Mutations in a minibinder against a YceI-like protein

The starting design was a 64-residue helical minibinder that laid its first and third helices across the β-strands of a lipid/polyisoprenoid-binding YceI-like domain-containing protein from Flavobacteriaceae.

Target: MLFGKKLLLWISLGMLFLPSKTENKITILDKEAEINIHLASKDITGSIGGLTTKVFFDPDKLYNSYVHADLKTESVRTGSKIRDIKLMSKKFLYKKKFPTISFRSTKIMEMDHGYIVDGKLTIRDVTKKVSLDIMYSEGIIAGFASINLMDFGIEMADLRRENKLDVYIKVPVNRHAKEADATDLDN

Starting binder: MLPFIEFFFRMARALRYLHDAGDLTEESFRSFLRQGDRLFPGFPESERQSFTDFFRALYRRLRQ

Predicted structure:
């Protein structure tokens, strides 16, 4: 008869210390995201759209957190209609076969006042590791990455160093209700 | 004064490019931090410290 009351007390105390369900959710405003690219060697600037994300972010449990992002290949714009048509061709992005550019995170690491998001970027039929440098400011997640297009079989220029593409990411976020007011990059 | 985000983008790019060129050394990292200070002199001290801490951690990761 002893264990009945002690069991109930233990269960009640254990319930007090059970972690709540993962509550921190940020909402990525996919349609308001800006993803800008710059190929410095040729001074080509552009954008990529059609962002669709699936994000789970718990700042207390980063090992359970992930970022999946898809972009529409057809959305790439560089300010030149002729170039954009050429970029959709088999030699470059091959939109007809590869309509989606995708990122899948593998590890999210907290840095002082920011994050590094390691993941796999797929362009065409090639998947490569990439790191995103992430900071948050005033409702916006700012991200930076540099990739080499030659790693994906795309040559915009003759030398490897001339095929470096800078990627600038601004993603507006909403915080959820009180239990989700914290951002992934802010106190 | 450049917005916080544009400052972050320029500094992140500069550090990554130093590393990719094989030019990331302790001296070039110090110069990188000084260049940040010169370009953004009105940047609030708490935010400057946050950037410095982030980029120092990134520098250590890249030097491995």
């Amino acid at each position: 008869m002893l264990f009945g009351k002690k069991l109930l007390l233990w269960i009640s105390l254990g319930m007090l210390f059970l972690p709540s369900k993962t509550e921190n959710k940020i909402t990525i405003l996919d349609k308001e995201a800006e993803i800008n690219i710059h190929l410095a060697s040729k001074d080509i600037t552009g954008s990529i759209g059609g962002l669709t994300t699936k994000v789970f972010f718990d700042p207390d449990k980063l090992y359970n957190s992930y970022v999946h992002a898809d972009l529409k290949t057809e959305s790439v714009r560089t300010g030149s209609k002729i170039r954009d048509i050429k970029l959709m061709s088999k030699k470059f992005l091959y939109k007809k076969k590869f309509p989606t550019i995708s990122f899948r995170s593998t590890k999210i690491m907290e840095m002082d006042h920011g994050y590094i998001v390691d993941g796999k970027l797929t362009i065409r039929d090639v998947t490569k590791k990439v790191s995103l440098d992430i900071m948050y400011s005033e409702g916006i997640i700012a991200g930076f990455a540099s990739i080499n297009l030659m790693d994906f079989g795309i040559e915009m220029a003759d030398l490897r160093r001339e095929n470096k593409l800078d990627v600038y990411i601004k993603v507006p976020v909403n915080r959820h209700a009180k239990e989700a007011d914290a951002t992934d990059l802010d106190n | 004064m450049l917005p916080f985000i544009e400052f972050f983008f320029r500094m992140a790019r500069a550090l990554r490019y130093l590393h990719d060129a094989g030019d990331l050394t302790e001296e070039s990292f110090r110069s990188f931090l000084r260049q940040g200070d010169r370009l953004f002199p009105g940047f609030p001290e708490s935010e400057r410290q946050s950037f410095t801490d982030f980029f120092r951690a990134l520098y250590r990761r890249l030097r491995q």

Helix 1 set Phe4, Ile5, Phe8 and Phe9 against a largely nonpolar target surface around Met135 and Ala142, while binder Arg13, Arg16 and Asp20 formed salt bridges with target Asp166, Asp133 and Lys164, respectively. Helix 3 ran from target His113 toward Met109. All structures and effects on binding reported here were computed, not measured. Each step mutated the binder in its best form so far, the baseline.

Step 1. A12K/Y17F changed two helix 1 residues: Ala12 had rested on target Phe144, and Tyr17 had touched target Lys164 and hydrogen-bonded to Asp166. When the pair was modeled, the complex was greatly destabilized. The binder shifted pose, with Lys12 pairing with target Asp133 and Phe17 making no steady contact. Crowding at position 12 or the missing hydroxyl may have been responsible.

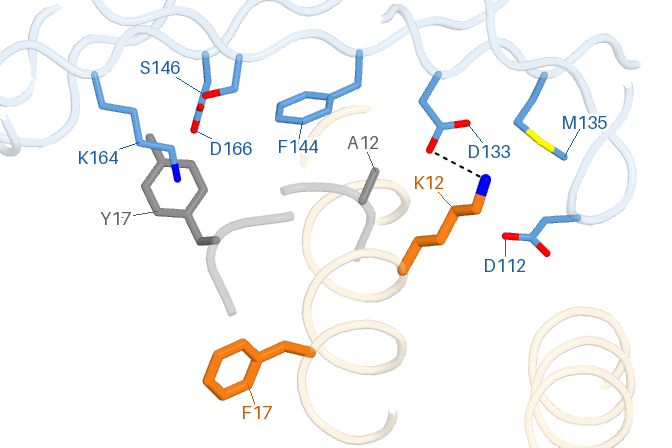
A12K/Y17F near target Asp133, Phe144 and Asp166, with old side chains gray, new ones orange and target residues blue. Only one of the repeated predictions is pictured each time, with dashes for its possible hydrogen bonds; the text follows the consensus of the predictions, so the two can differ.

Step 2. L58V/R61A shortened Leu58, which grazed target Met111, Ile116 and Asp133, and Arg61, which met target Met109 and paired with Asp118. The mutations left a much weaker predicted binder. No reliable pose emerged, perhaps because the end of helix 3 lost its reach.

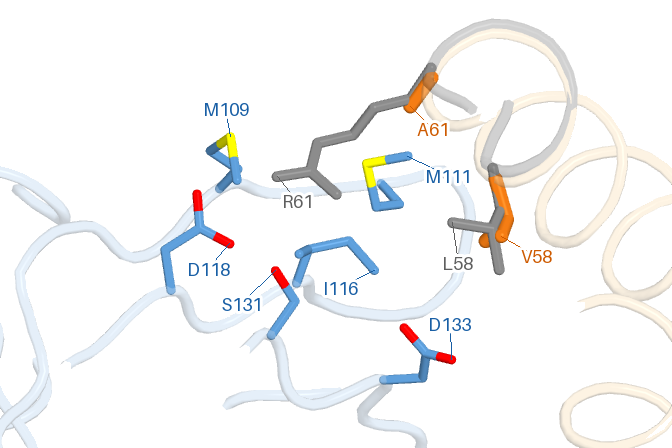
L58V/R61A superimposed on the baseline pose, near target Met109, Ile116 and Asp118.

Step 3. L2D/P3E/Y17H altered two loop residues without steady target contacts, along with Tyr17, the partner of target Asp166. The variant was expected to roughly equal the baseline in binding. Asp2 only brushed target Lys170, and Glu3 stayed free. His17 preserved the hydrogen bond, suggesting that imidazole could replace the phenol. The baseline was retained.

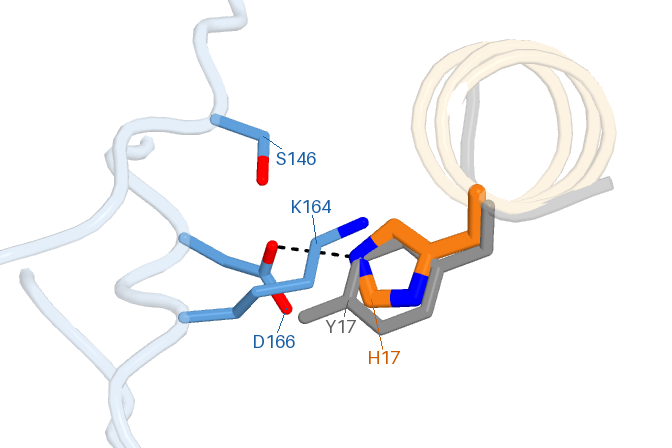
Y17H beside target Lys164 and Asp166.

Step 4. A12N/F54I replaced Ala12, on target Phe144, and Phe54, which lay across target Met111, Gly114, Ile116 and Met135. The computed binding call was a large loss. The binder found no dependable placement. Branched isoleucine may have covered the patch less well than a flat ring, and asparagine brought polarity against an aromatic surface.

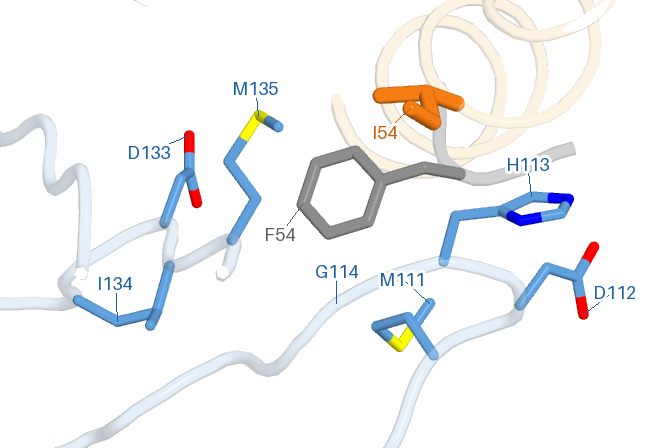
F54I among target Met111, Gly114 and Met135.

Step 5. F8Y/R13A/F51Y involved Phe8, nestled against target residues 133–135, Ala142 and Gly143; Arg13, paired with target Asp166; and Phe51, on target Met135. Modeling these mutations strongly destabilized the complex. The pose was uncertain, but adding hydroxyls at largely nonpolar sites and removing a salt bridge could each have contributed.

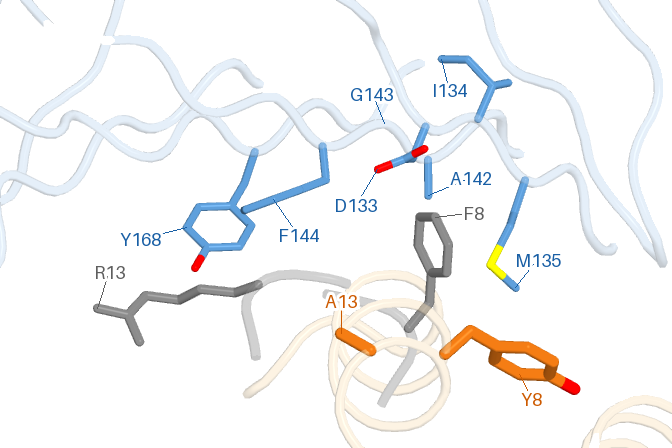
F8Y/R13A near target Met135, Ala142 and Phe144.

Step 6. A12L/F54Y enlarged Ala12, against target Phe144, and Phe54, over target Gly114 and Met135. The result was a far weaker binder in the model. Leu12 added target Asp133, and Tyr54 hydrogen-bonded to the target backbone at Tyr115 and Ile134. However, binder residues 4, 8 and 54 all lost contacts, suggesting that the added bulk disturbed a close fit.

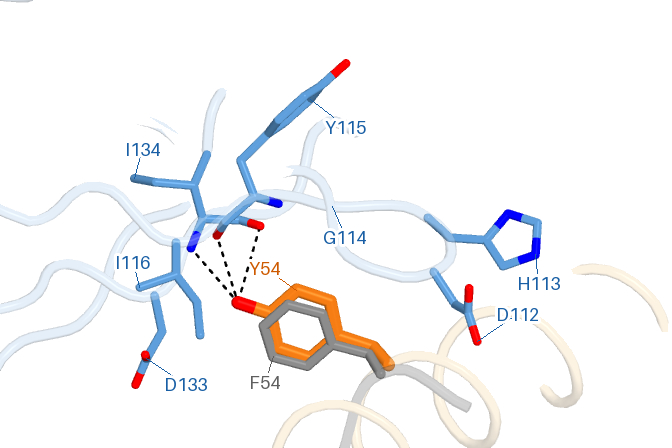
F54Y beside target Gly114, Tyr115 and Ile134.

Step 7. R16I/R61K exchanged the arginines that paired with target Asp133 and Asp118, respectively. The variant was expected to fall far short of the baseline. It could not be placed reliably. Lysine kept its charge whereas isoleucine could form no salt bridge, making position 16 a plausible but unproven cause.

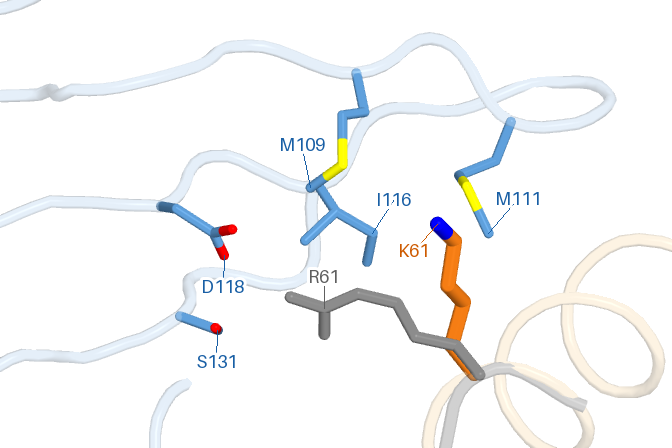
R61K superimposed on the baseline pose, near target Met109 and Asp118.

Step 8. F8V/F54I substituted the two phenylalanines that flanked target Met135 from helices 1 and 3. The predicted call was a heavy loss of binding. No convincing pose remained, probably because the smaller, branched side chains left the central surface poorly covered.

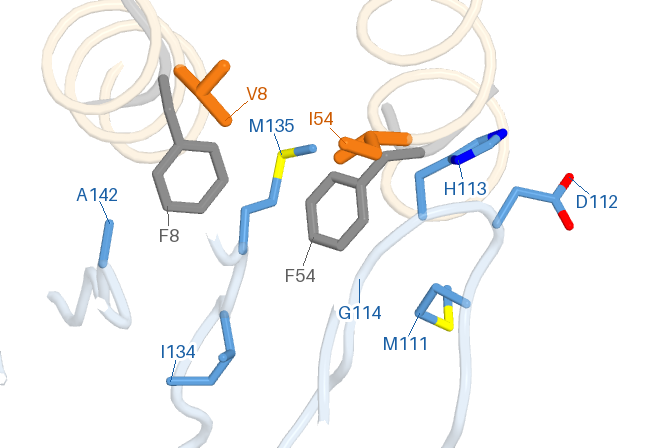
F8V/F54I superimposed on the baseline pose, near target Gly114, Met135 and Ala142.

Step 9. R13K/F51Y/L58D changed Arg13, paired with target Asp166; Phe51, on target Met135; and Leu58, just reaching target Ile116. The modeled complex was sharply destabilized. Lys13 maintained the salt bridge, but Tyr51 lost steady contact, Asp58 approached the like-charged target Asp133, and binder Arg61 released target Asp118. Repulsion and poorer packing seemed the likeliest causes.

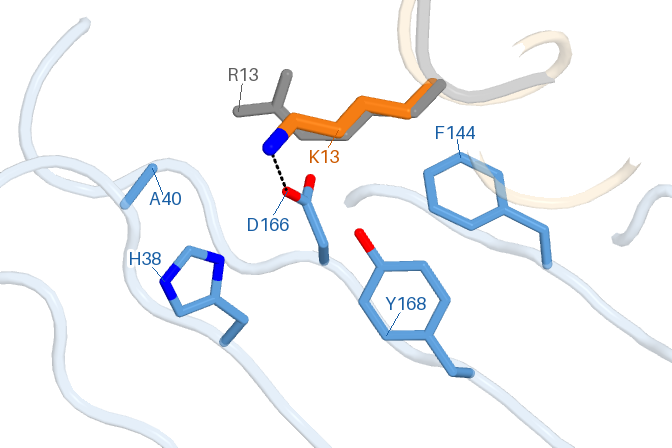
R13K beside target Phe144 and Asp166.

Step 10. Y17H/R61H placed histidines where Tyr17 had bonded to target Asp166 and Arg61 had contacted target Met109 and Asp118. This gave a stronger predicted binder, which became the baseline. His17 kept the hydrogen bond, His61 gave up the salt bridge but lay against target Met109 and Met111, and binder Phe54 gained a backbone hydrogen bond with target Asp112. Since Y17H had accompanied little change in step 3, better seating of helix 3 was a plausible explanation, though neither mutation was tested alone.

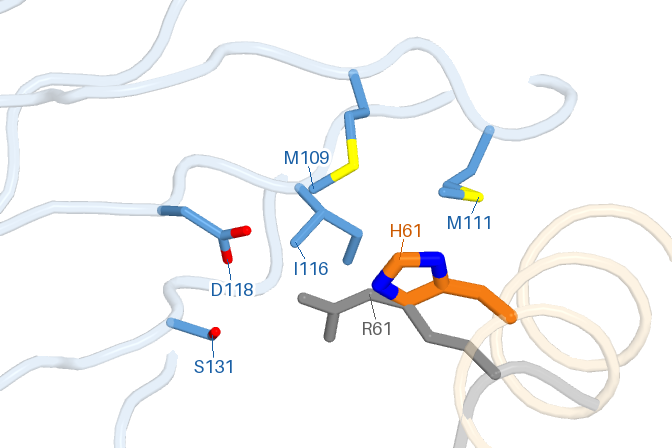
R61H near target Met109, Met111 and Asp118.

Step 11. F9D/A12N/D53Q replaced Phe9, on target Ala142, Tyr168 and Lys170; Ala12, on target Phe144; and Asp53, against target Asp112 and His113. The variant was expected to bind less well than the baseline. Asn12 reached target Asp133 and Gln53 hydrogen-bonded to target His113, but Asp9 retained only target Tyr168. The new polar contacts apparently did not repay the lost aromatic packing.

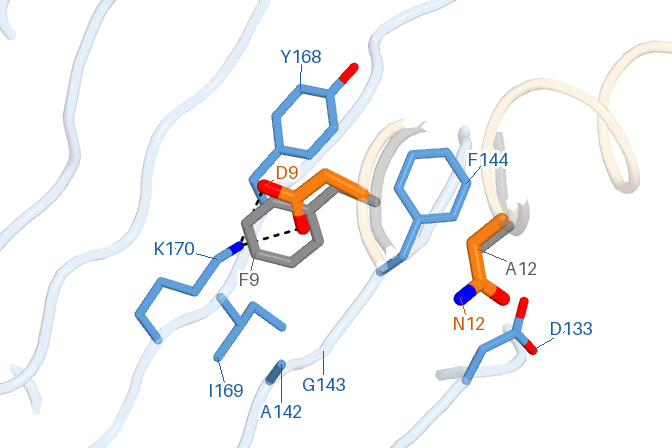
F9D/A12N near target Ala142, Phe144 and Tyr168.

Step 12. R16A/S50N altered Arg16, which paired with target Asp133 and leaned on Phe144, and Ser50, which touched target His113. The computed call was a loss. Asn50 hydrogen-bonded to that histidine, while Ala16 only skimmed target Phe144 and Ser146. As in step 7, removing the salt bridge may have been costly.

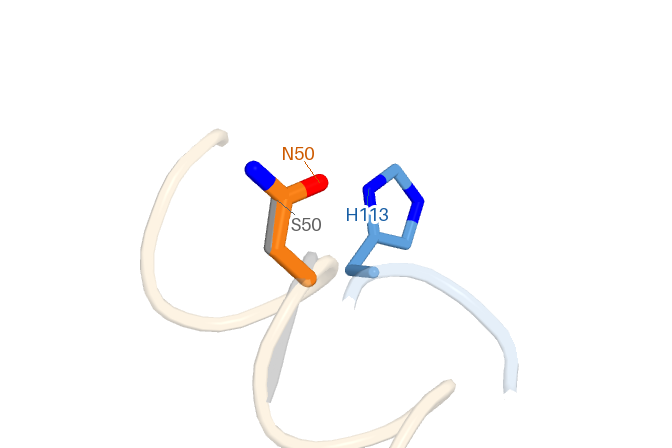
S50N beside target His113.

Step 13. F4L/D53E/F54E changed Phe4, on target Met135 and Ser137; Asp53, against target Asp112 and His113; and Phe54, over target Met111 and Met135. In the model, the complex became much less stable. Leu4 made only glancing contact and Glu53 none that persisted. Glu54 hydrogen-bonded to the target backbone at Asp112 and His113, probably a poor exchange for the ring's packing.

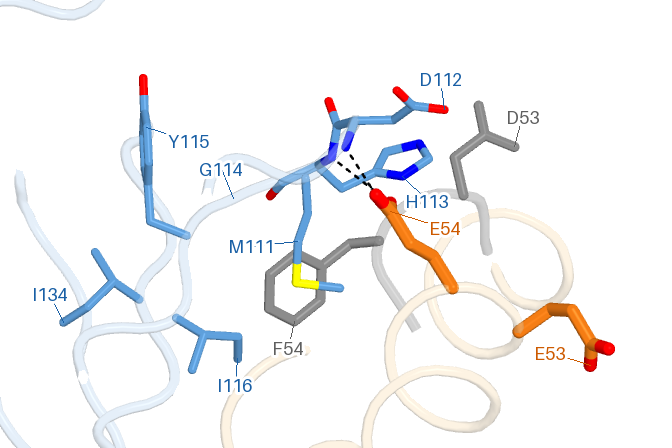
D53E/F54E near target Met111, Asp112 and His113.

Step 14. F7V/A57S replaced Phe7, which had no steady target contact, and Ala57, which touched target Met111. The pair produced a stronger predicted binder and was carried forward. Val7 remained uninvolved, while Ser57 kept the packing and hydrogen-bonded to the backbone of target Asp112. The small hydroxyl likely helped secure helix 3, although an indirect effect of Val7 was not excluded.

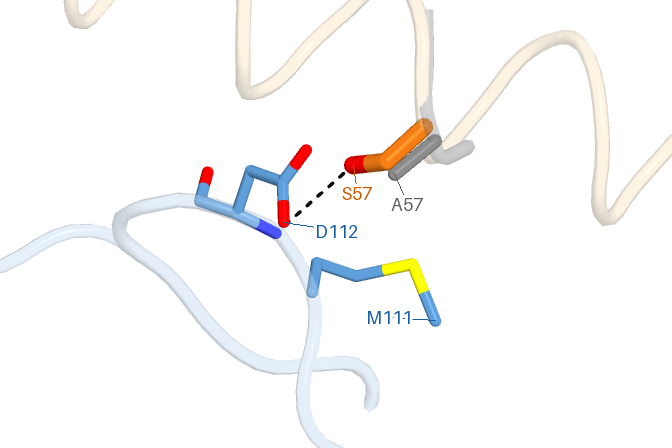
A57S beside target Met111 and Asp112.

Step 15. F4Y/R13F/F54M involved Phe4 and Phe54, both on target Met135, and Arg13, paired with target Asp166. Binding was expected to fall well below the baseline. No trustworthy pose was obtained. Losing the salt bridge, or trading the ring at position 54 for a flexible chain, could have contributed.

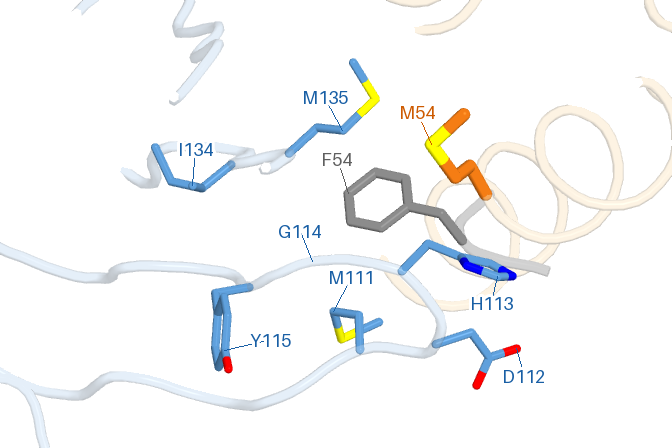
F54M among target Met111, Gly114 and Met135.

Step 16. D37E/S50A/D53G changed Asp37, a helix 2 residue without steady target contact, and Ser50 and Asp53, both against target His113. The predicted call was a gain, and the variant became the baseline. Glu37 stayed free, Ala50 kept its contact, Gly53 just grazed target Asp112, and binder Phe54 regained target Asp133. Smaller side chains and less negative charge may have eased the approach to this acidic loop.

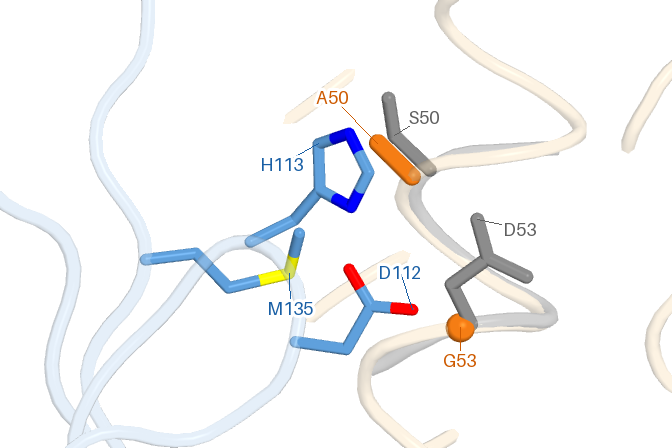
S50A/D53G near target Asp112 and His113.

Step 17. R16H/G53N/S57V replaced Arg16, paired with target Asp133, and Gly53 and Ser57, both beside target Asp112. On modeling, the complex was greatly destabilized. His16 offered a hydrogen bond in place of the salt bridge. Asn53 bonded to target Asp112, but binder residues 54 and 57 lost their bonds to its backbone. These losses presumably outweighed new packing along helix 3.

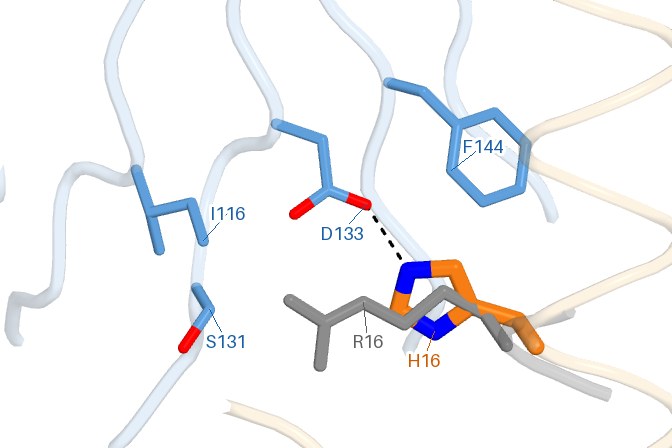
R16H beside target Asp133 and Phe144.

Step 18. F8Y/F9R/L58V changed Phe8 and Phe9, which shared target Ala142, and Leu58, on target Ile116. The mutations left a much poorer predicted binder. Its placement was unresolved, consistent with nonpolar contacts tolerating neither added polarity nor shortening, though the effects could not be separated.

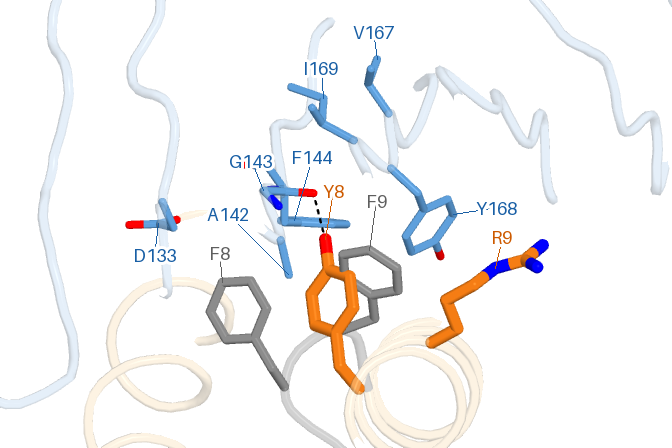
F8Y/F9R near target Ala142, Gly143 and Tyr168.

The best design came from step 16 and carried F7V/Y17H/D37E/S50A/D53G/A57S/R61H. It had a confidently modeled interface and was predicted to bind far better than the starting design.

Final binder: MLPFIEVFFRMARALRHLHDAGDLTEESFRSFLRQGERLFPGFPESERQAFTGFFRSLYRHLRQ

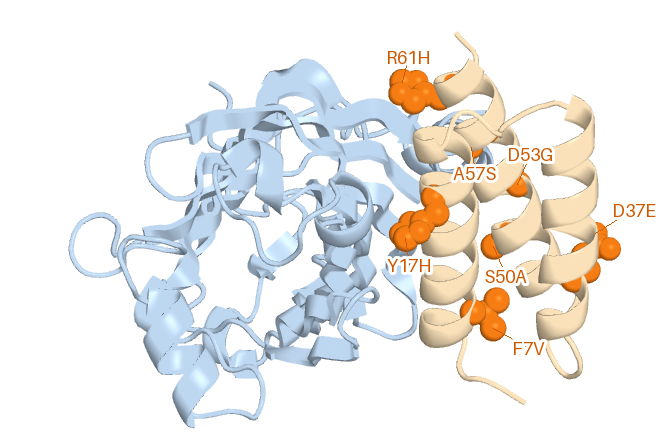
The final complex, with the target pale blue, the binder pale orange and mutated side chains as orange spheres.

Although mutations were never tested singly, the predictions favored a nonpolar core of binder Phe4, Ile5, Phe8, Phe9, Phe51, Phe54 and Leu58 over the target strands around Met135 and Ala142, with a small Ala12 against target Phe144. Around it, they favored positive residues at binder positions 13 and 16 for target Asp166 and Asp133, a hydrogen-bonding side chain at 17, and Asp20 opposite target Lys164. Along helix 3, they favored small residues at 50 and 53, serine at 57 for the backbone of target Asp112, and histidine at 61 against target Met109 and Met111. They disfavored replacing Phe8 or Phe54, even with tyrosine, enlarging Ala12, removing Arg16 and introducing charge into the core, even where new hydrogen bonds formed.